# Designing an antibody Fv against a Blautia ThiS family protein

The target is a ThiS family protein from Blautia: MRIKIIVESIIIPKSGRDHELEVGADASAADVVKKMEEEGLTGSLTAAEVLQTHMLICNSKHIGPEAELKDGDTLMIIKTLLGG

The starting Fv, with heavy chain (HC) and light chain (LC) each numbered sequentially: VH: QVQLVQSGAEVKKPGASVKVSCKASGYTFLLFPISWVRQAPGQGIEWMGWIDAGDDETNYAQKVQGRVTMTTDRSTSTAYMDLRSLRSDDTAVYYCARYGPPGDDGTGGFFGMSVWGQGTTVTVSS VL: DVVMTQSPLSLPVTLGQPASISCRSSQSLLYEYGALLLNWFQQRPGQSPRRLIYKASSRDSGVPDRFSGSGSGTDFTLKISRVEAEDVGFYYCMQAVQDPLTFGGGTKVEIK

Here is the predicted structure of the unmutated complex.
Amino acid sequence: MRIKIIVESIIIPKSGRDHELEVGADASAADVVKKMEEEGLTGSLTAAEVLQTHMLICNSKHIGPEAELKDGDTLMIIKTLLGG
Amino acid sequence: QVQLVQSGAEVKKPGASVKVSCKASGYTFLLFPISWVRQAPGQGIEWMGWIDAGDDETNYAQKVQGRVTMTTDRSTSTAYMDLRSLRSDDTAVYYCARYGPPGDDGTGGFFGMSVWGQGTTVTVSS
Amino acid sequence: DVVMTQSPLSLPVTLGQPASISCRSSQSLLYEYGALLLNWFQQRPGQSPRRLIYKASSRDSGVPDRFSGSGSGTDFTLKISRVEAEDVGFYYCMQAVQDPLTFGGGTKVEIK
């Protein structure tokens, strides 16, 4: 299935932002972030580091890393700072 | 595992300064802000400010603005809090805390102080 | 500044019985995308605070499931389903919506 990625983060390179990724059926948000790491879209961060430092948004809702995504979903990955 | 180890207890006179250290281990130091809070004897917890270890940006609580400086040393993964012009009502236990899990739920540094140092007692008396 | 008000200030409980602590904020703690930025901390006697709950209802790793958080907007509750001797200490809520981060005044839980 295809997932669109939107990144709002000062610690992920601009080259890793606003992509479409092909992932397996029933992939979780964490699986998508792992795919991003495998494709070099997370800069020097591992998938685990991205998940620990970013909020995940799908369908305008905050989701956990185990949330299953659907074909055509947009996953927003947002680095938030305290007070921000 | 993530750990914050603070420097030892201090006894100071009014008008002096104190510098508390907080050595971090078990994680990538520059990815997570360090907050400083304090707790006076028999009192609640008061936030003093934070420092972003990645770029050394700081934000200080208004009550201590002008008297506090927070810094980091990335080569030693250590955060510092320097409080100047000490008064007797600065007597407290001072804590450093890192945002983010110990958990693995992907809601990291956004949601408050997950790991705390052991505390540093600072006593300000004549 | 966001004012955090806890009640009760002191909560004597019987071992094995439930306990409930209330926290109210002077403004909504609802943040972007439905996140409620309310944390609960436990401070055992002589120890550092330990985070129990974040996002109002999510337990930290290693926190026993007898602890649960709930609430919405400005009204939040921490519940202990069956109090154990090790639960003695102070409990604090904290908002993380804006600087300065502010804590409730604390609730002392003790065995009667």
């Amino acid at each position: 299935m295809r997932i669109k990625i939107i990144v709002e983060s000062i610690i992920i390179p601009k080259s890793g932002r606003d992509h479409e990724l092909e992932v397996g059926a029933d992939a979780s948000a964490a699986d998508v972030v792992k795919k991003m790491e495998e494709e070099g879209l997370t800069g020097s961060l591992t998938a685990a580091e991205v998940l620990q430092t970013h909020m995940l948004i799908c369908n305008s809702k905050h989701i956990g890393p185990e949330a299953e995504l659907k074909d055509g979903d947009t996953l927003m990955i947002i680095k938030t700072l305290l007070g921000g | 595992q993530v750990q914050l180890v603070q420097s030892g207890a201090e006894v100071k006179k009014p008008g002096a300064s104190v510098k508390v250290s907080c050595k971090a281990s078990g994680y990538t130091f520059l990815l997570f802000p360090i907050s400083w809070v304090r707790q006076a004897p028999g009192q609640g917890i008061e936030w003093m400010g934070w420092i972003d270890a990645g770029d050394d940006e700081t934000n200080y609580a208004q009550k201590v603005q002008g008297r506090v400086t927070m810094t980091t040393d990335r080569s030693t993964s250590t955060a510092y809090m320097d409080l100047r012009s000490l008064r007797s009502d600065d007597t407290a236990v001072y804590y450093c805390a890192r945002y983010g899990p110990p958990g693995d739920d992907g809601t990291g540094g956004f949601f408050g102080m997950s790991v705390w140092g052991q505390g540093t007692t600072v006593t300000v008396s004549s | 500044d966001v004012v955090m008000t806890q009640s009760p200030l002191s909560l004597p409980v019987t071992l094995g019985q439930p306990a409930s602590i209330s926290c109210r904020s002077s403004q909504s703690l609802l943040y972007e995308y439905g996140a409620l930025l309310l944390n609960w901390f436990q401070q055992r006697p002589g120890q550092s605070p330990r985070r129990l709950i974040y996002k109002a209802s999510s337990r930290d790793s290693g926190v026993p499931d007898r602890f649960s958080g709930s609430g919405s907007g400005t009204d939040f509750t921490l519940k202990i389903s069956r109090v154990e001797a090790e639960d003695v200490g102070f409990y604090y809520c904290m908002q993380a919506v804006q600087d300065p981060l502010t804590f409730g005044g604390g609730t002392k839980v003790e065995i009667k």

All structures and binding outcomes here are computed predictions, and none comes from an assay.

## HC CDR1, HC CDR3 and the LC loops

Swapped into the starting Fv, the first parent, HC F32Y/Y99D/G106M is predicted to impair binding. It adds a hydroxyl in CDR1 and, in CDR3, trades a ring for an acid and a glycine for methionine. Neither parent nor mutant has a reliable modelled pose, so contacts cannot explain the loss.

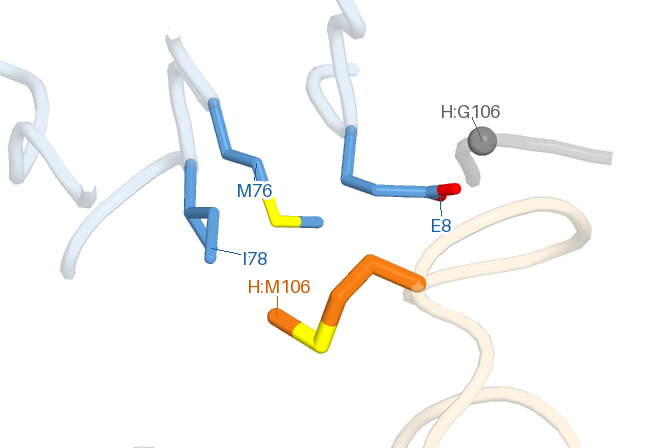
HC G106M near target E8, M76 and I78, with the parent overlaid on the mutant's pose (old side chain gray, new orange, target blue). Dashes in these pictures mark polar contacts in a single prediction; the text goes by what most predictions agree on, which may be fewer bonds.

HC F32Y/Y99E with LC Y33F weakens predicted binding. HC 99 takes a longer acid, and LC CDR1 loses a hydroxyl. Both acids at HC 99 have now appeared in weaker mutants, but always beside HC F32Y and without a settled pose.

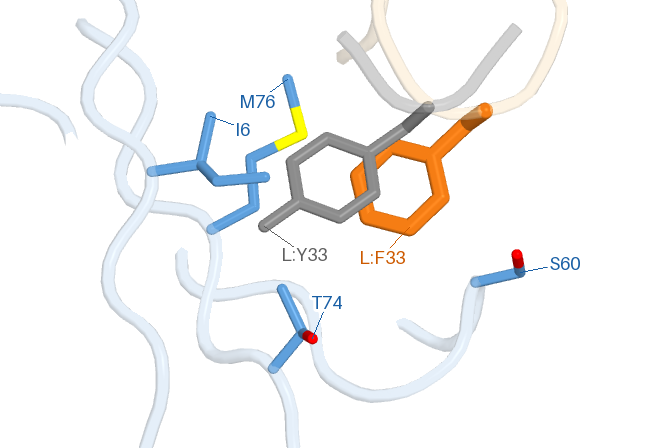
LC Y33F near target I6, S60, T74 and M76, with the parent overlaid on the mutant's pose.

The mutant carrying HC L31N and LC Y33D/D99P is expected to associate less readily than the parent. It makes two hydrophobic CDR1 residues polar and puts a proline in LC CDR3. Its placement on the target remains uncertain.

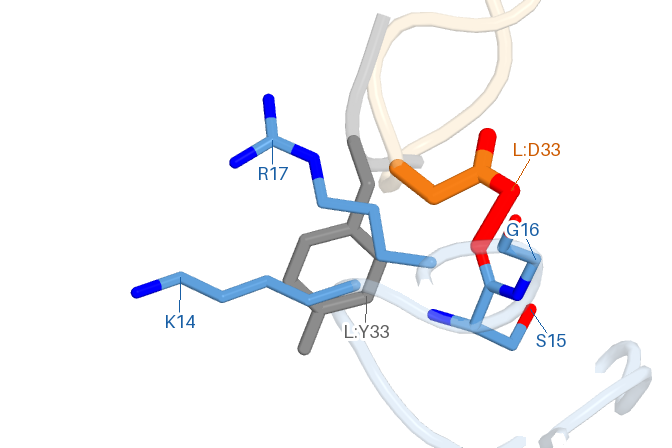
LC Y33D near target K14, S15, G16 and R17, with the parent overlaid on the mutant's pose.

Introducing HC G108P/F110K and LC Y33I impairs predicted binding. Proline restricts the HC CDR3 backbone, and two aromatic rings disappear. Either change could be costly, but there is no dependable complex to check.

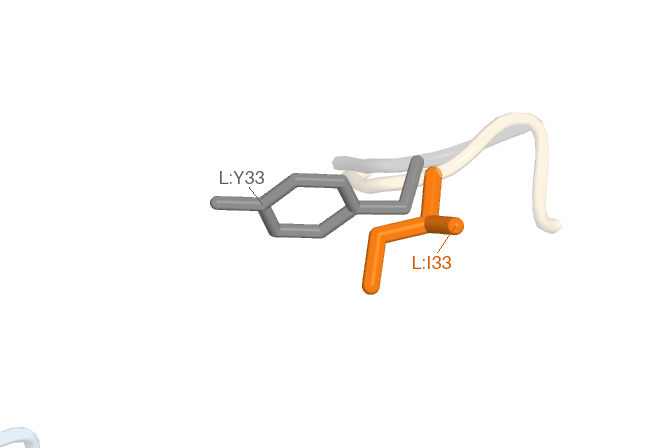
LC Y33I, with the parent overlaid on the mutant's pose and no target residue close enough to draw.

HC S35W/F110T/F111I weakens modelled binding. It adds bulk in CDR1 and replaces neighboring CDR3 phenylalanines with smaller, branched residues. The pose is still unresolved, and the starting Fv remains the parent.

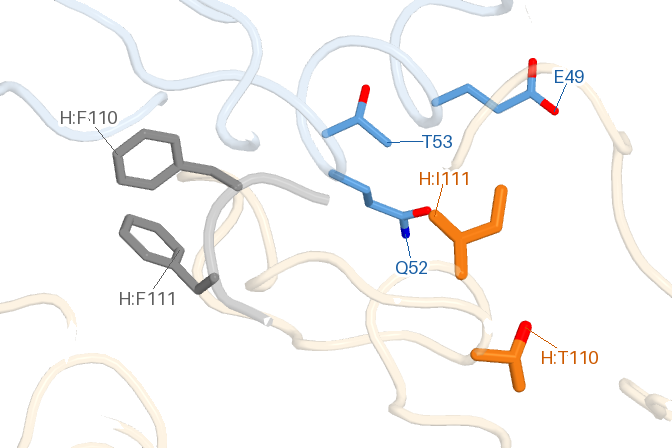
HC F110T/F111I near target E49, Q52 and T53, with the parent overlaid on the mutant's pose.

## HC positions 105 and 107, and LC position 31

The HC D105N/T107F mutant is predicted to associate more readily than the parent. A credible pose now emerges: in CDR3, HC F107 rests against target L51 on a helix and P65 in a loop, while HC N105 only grazes target Q52. The ring plausibly anchors the loop on this nonpolar patch, though removing the neighboring charge may also help. This mutant becomes the parent.

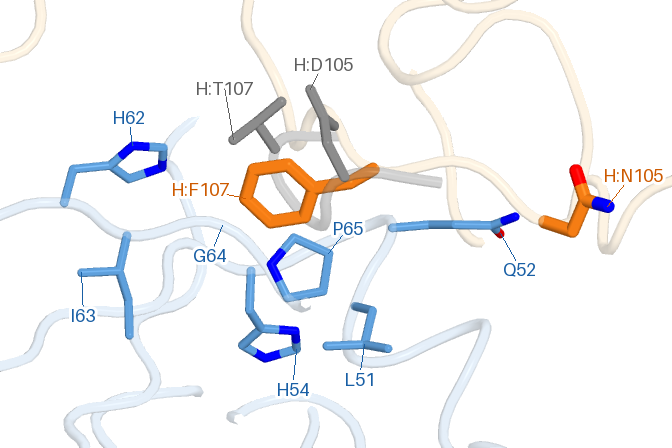
HC D105N/T107F near target L51, Q52, H62 and P65, with the parent overlaid on the mutant's pose.

Added to this parent, HC P33A and LC Y31D/A96N boost predicted binding. In LC CDR1, Y31 only skimmed target M55 and G84, whereas D31 lies against target H62 and hydrogen-bonds to it, taking over from LC K55. LC Y33 and A35 also close around that histidine, which may explain the gain. HC A33 keeps the proline's contact with target L82, and LC N96 has no consistent partner. All three mutations are carried forward.

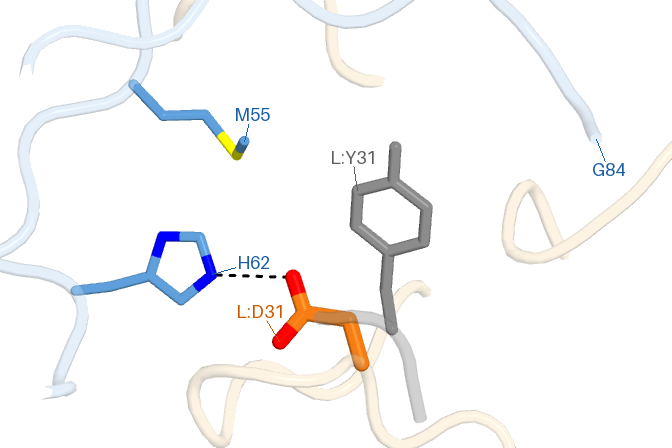
LC Y31D with target M55, H62 and G84.

## The loops facing the target helix

HC L31R/D55N with LC D99E greatly weakens predicted binding, and the pose dissolves. In the parent, HC L31 leans on target L45 and E49, HC D55 brushes target I10, and LC D99 meets target G83. Arginine might seem a good partner for target E49, but it may fit poorly where leucine covered nonpolar surface. The other mutations could share the blame.

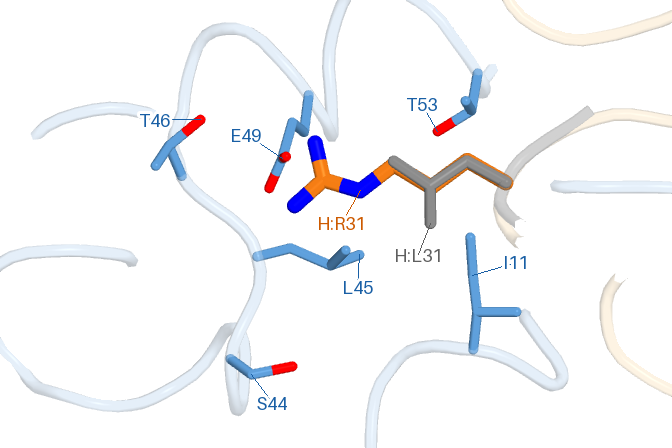
HC L31R overlaid on the parent's pose, near target L45, T46, E49 and T53.

The reversion HC N105D/F107T is expected to associate less readily than the parent. HC F107 had spanned target L51, L56, G64 and P65, and HC N105 lightly touched target A48 and Q52. Neither replacement holds a contact. The Fv shifts, bringing HC L31 onto target T53 and HC A33 and W50 onto target L81, which evidently does not compensate. The pair therefore matters in a second background, probably through the ring.

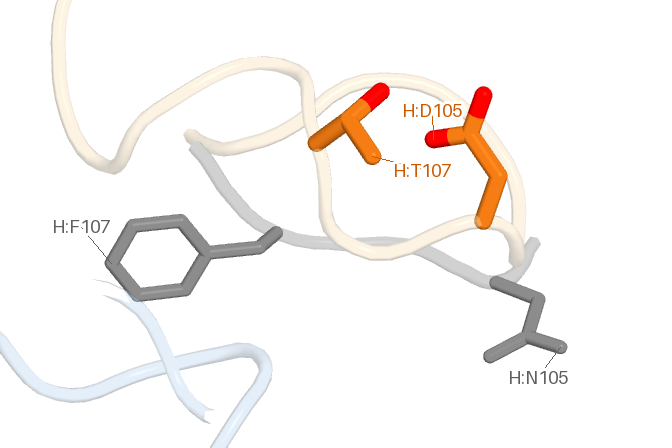
HC N105D/F107T, with the parent overlaid on the mutant's pose and no target residue close enough to draw.

Placed in the parent, HC L31R/F32G/G109H severely impairs predicted binding and leaves no trustworthy pose. It replaces the leucine facing target L45 and E49, strips the ring from target Q52 and T53, and adds bulk where HC G109 passes close to target L51 through H54. HC L31R is common to both collapses so far, but is never tested alone.

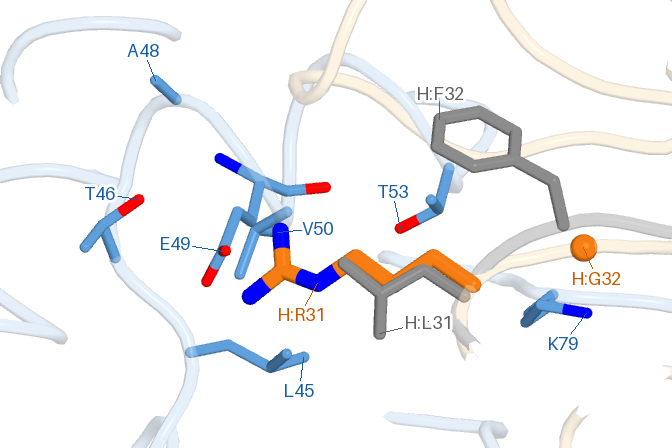
HC L31R/F32G overlaid on the parent's pose, near target L45, E49, T53 and K79.

## Around target H62 and the C-terminal tail

HC W50Y with LC D31Q/D99F leaves predicted binding about as it is. LC Q31 gives up target H62 and just reaches target M55, while LC K55 resumes its hydrogen bond to the histidine. As the pose shifts, HC 50 moves from target L82 to L81, and LC 99 from target G83 to L82. HC A33 and LC L37 gain contacts with the tail, but HC F107 loses target L56. Gains and losses appear to cancel, and the parent stays.

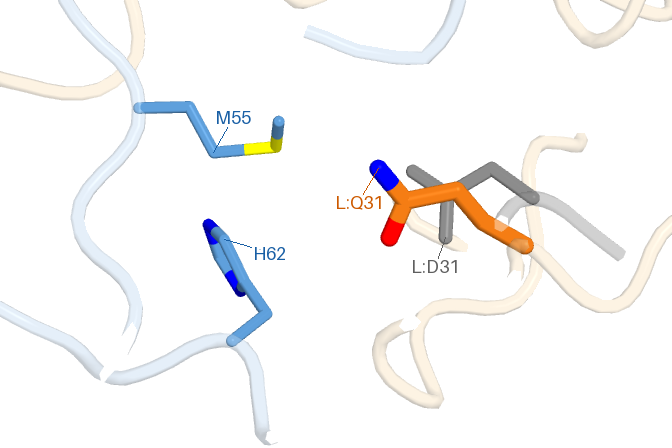
LC D31Q with target M55 and H62.

The mutant with HC G109N and LC D31S/G34S is expected to associate far less readily than the parent, and has no well-defined pose. LC D31 had bonded to target H62, with LC G34 close by. Since the preceding mutant tolerated losing that aspartate, suspicion falls on the glycines, which may supply clearance or unusual backbone angles. Both replacements of HC G109, beside the target helix, accompany large losses.

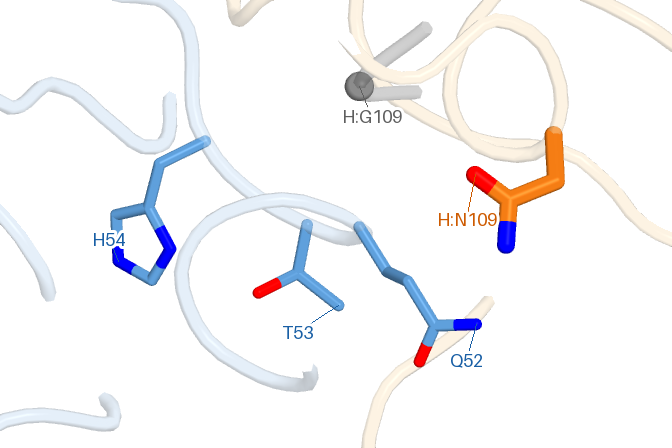
HC G109N overlaid on the parent's pose, near target Q52, T53 and H54.

Swapped into the parent, HC D52E and LC L37I/D99M greatly boost predicted binding. In HC CDR2, E52 keeps the aspartate's salt bridge to target K79, and its longer chain also reaches target I10 and L81. LC I37 meets target G83, where leucine had no lasting contact, and LC M99 settles on target L82 in place of an acid beside G83. HC A33 and W50 gain target L81, and LC D31 gains target G83. Fuller enclosure of the leucine-rich tail is the likely benefit, though no single mutation can be credited. This is the new parent.

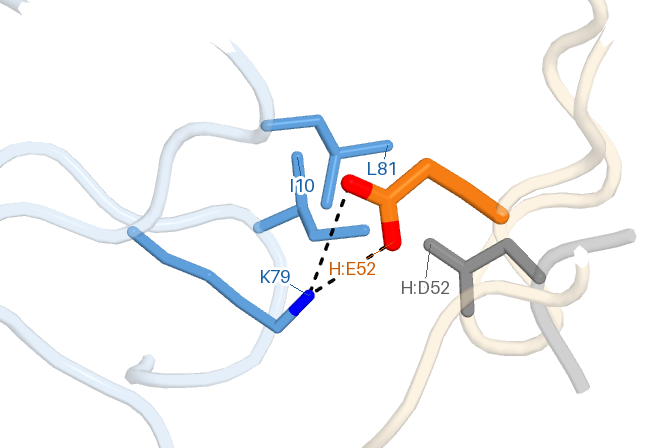
HC D52E with target I10, K79 and L81.

HC L30T/G54E with LC E32K strengthens predicted binding. HC E54 lays its side chain along target I10 and I11, which glycine did not engage, and HC T30 stays at the fringe of target I11. LC K32 keeps the contact with target G84, and its charge may better suit the chain's terminal carboxylate, although no salt bridge is seen. HC F111 gains target L81, while LC D31 loses a hydrogen bond to the target G84 backbone and LC Y33 loses contact with that residue. The mutations are kept.

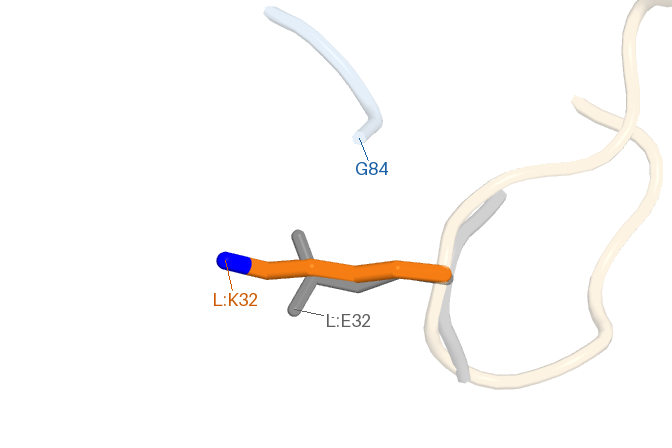
LC E32K with target G84.

## Aromatic positions in HC CDR3 and LC CDR1

The HC Y99R/D104F/F107Y mutant is predicted to associate far less readily than the parent. HC R99 still touches target L81 but brings a charge to that leucine. HC F104 loses the backbone hydrogen bond to target Q52. HC Y107 keeps target L56, G64 and P65 and bonds to the target I63 backbone, yet releases target L51. HC A33, W50 and E52 all lose contacts with the tail leucines. Nonpolar packing seems to matter more than the new hydrogen bonds, which include one from the HC L31 backbone to target K79.

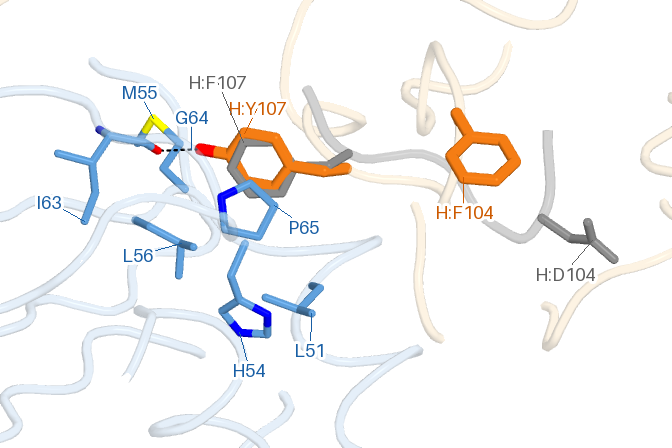
HC D104F/F107Y with target L51, L56, I63, G64 and P65.

Introducing HC G106S and LC Y33W/N96F impairs predicted binding. LC W33 keeps the tyrosine's contacts with target M55, I57, S60 and H62 and adds K61, I78 and G84, while LC D31 regains its bond to target G84. LC F96 touches target L82 and retains the backbone pairing with G83, but loses the asparagine's hydrogen bond to the target L81 backbone. HC S106 keeps only a glancing contact with target Q52. HC F110 loses that residue, and HC F111 loses target T80 and L81, suggesting that the larger rings displace useful packing.

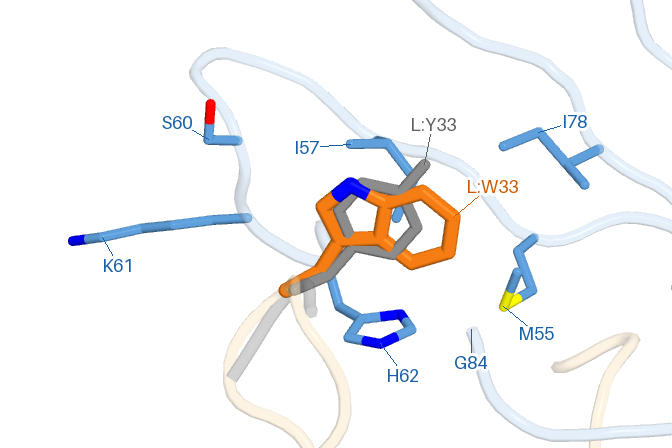
LC Y33W with target M55, I57, S60, K61, H62, I78 and G84.

## The whole interface

The best design carries HC L30T/P33A/D52E/G54E/D105N/T107F and LC Y31D/E32K/L37I/A96N/D99M. It has a confident modelled interface and is predicted to bind far better than the start.

Its sequence is: VH: QVQLVQSGAEVKKPGASVKVSCKASGYTFTLFAISWVRQAPGQGIEWMGWIEAEDDETNYAQKVQGRVTMTTDRSTSTAYMDLRSLRSDDTAVYYCARYGPPGDNGFGGFFGMSVWGQGTTVTVSS VL: DVVMTQSPLSLPVTLGQPASISCRSSQSLLDKYGALILNWFQQRPGQSPRRLIYKASSRDSGVPDRFSGSGSGTDFTLKISRVEAEDVGFYYCMQNVQMPLTFGGGTKVEIK

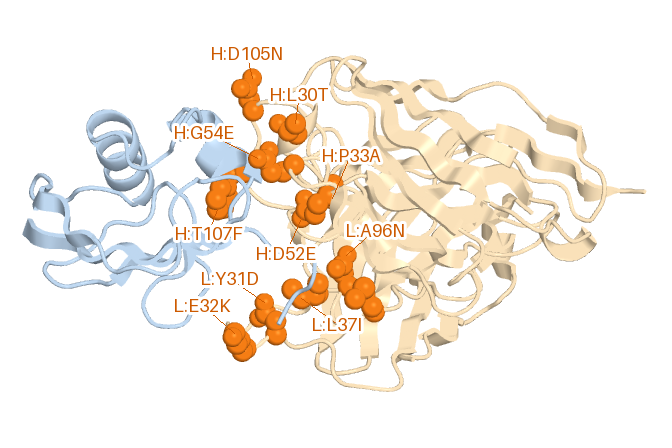
The final complex, with the target pale blue, the Fv pale orange and side chains that differ from the start as orange spheres.

The predictions favor enclosing the target's L81–G84 tail with nonpolar and aromatic side chains: HC A33, W50, Y99 and F111, and LC I37 and M99. LC N96 supplies hydrogen bonds to the tail's backbone. Glutamates at HC 52 and 54 reach the target's I10–I11 loop, with HC E52 also pairing with target K79.

Around the target helix, they favor phenylalanine at HC 107 for the L51/L56/P65 patch, hydrophobic HC L31, F32 and F110 along the helix, and a CDR3 backbone that can hydrogen-bond to target Q52. Target H62 suits LC Y33 alongside a hydrogen-bonding partner, here LC D31.

They disfavor arginine at HC 31, charge at HC 99, side chains at HC 109, and extra bulk at LC 33 and 96 together. Because every mutant combines mutations, these preferences remain inferences about individual positions.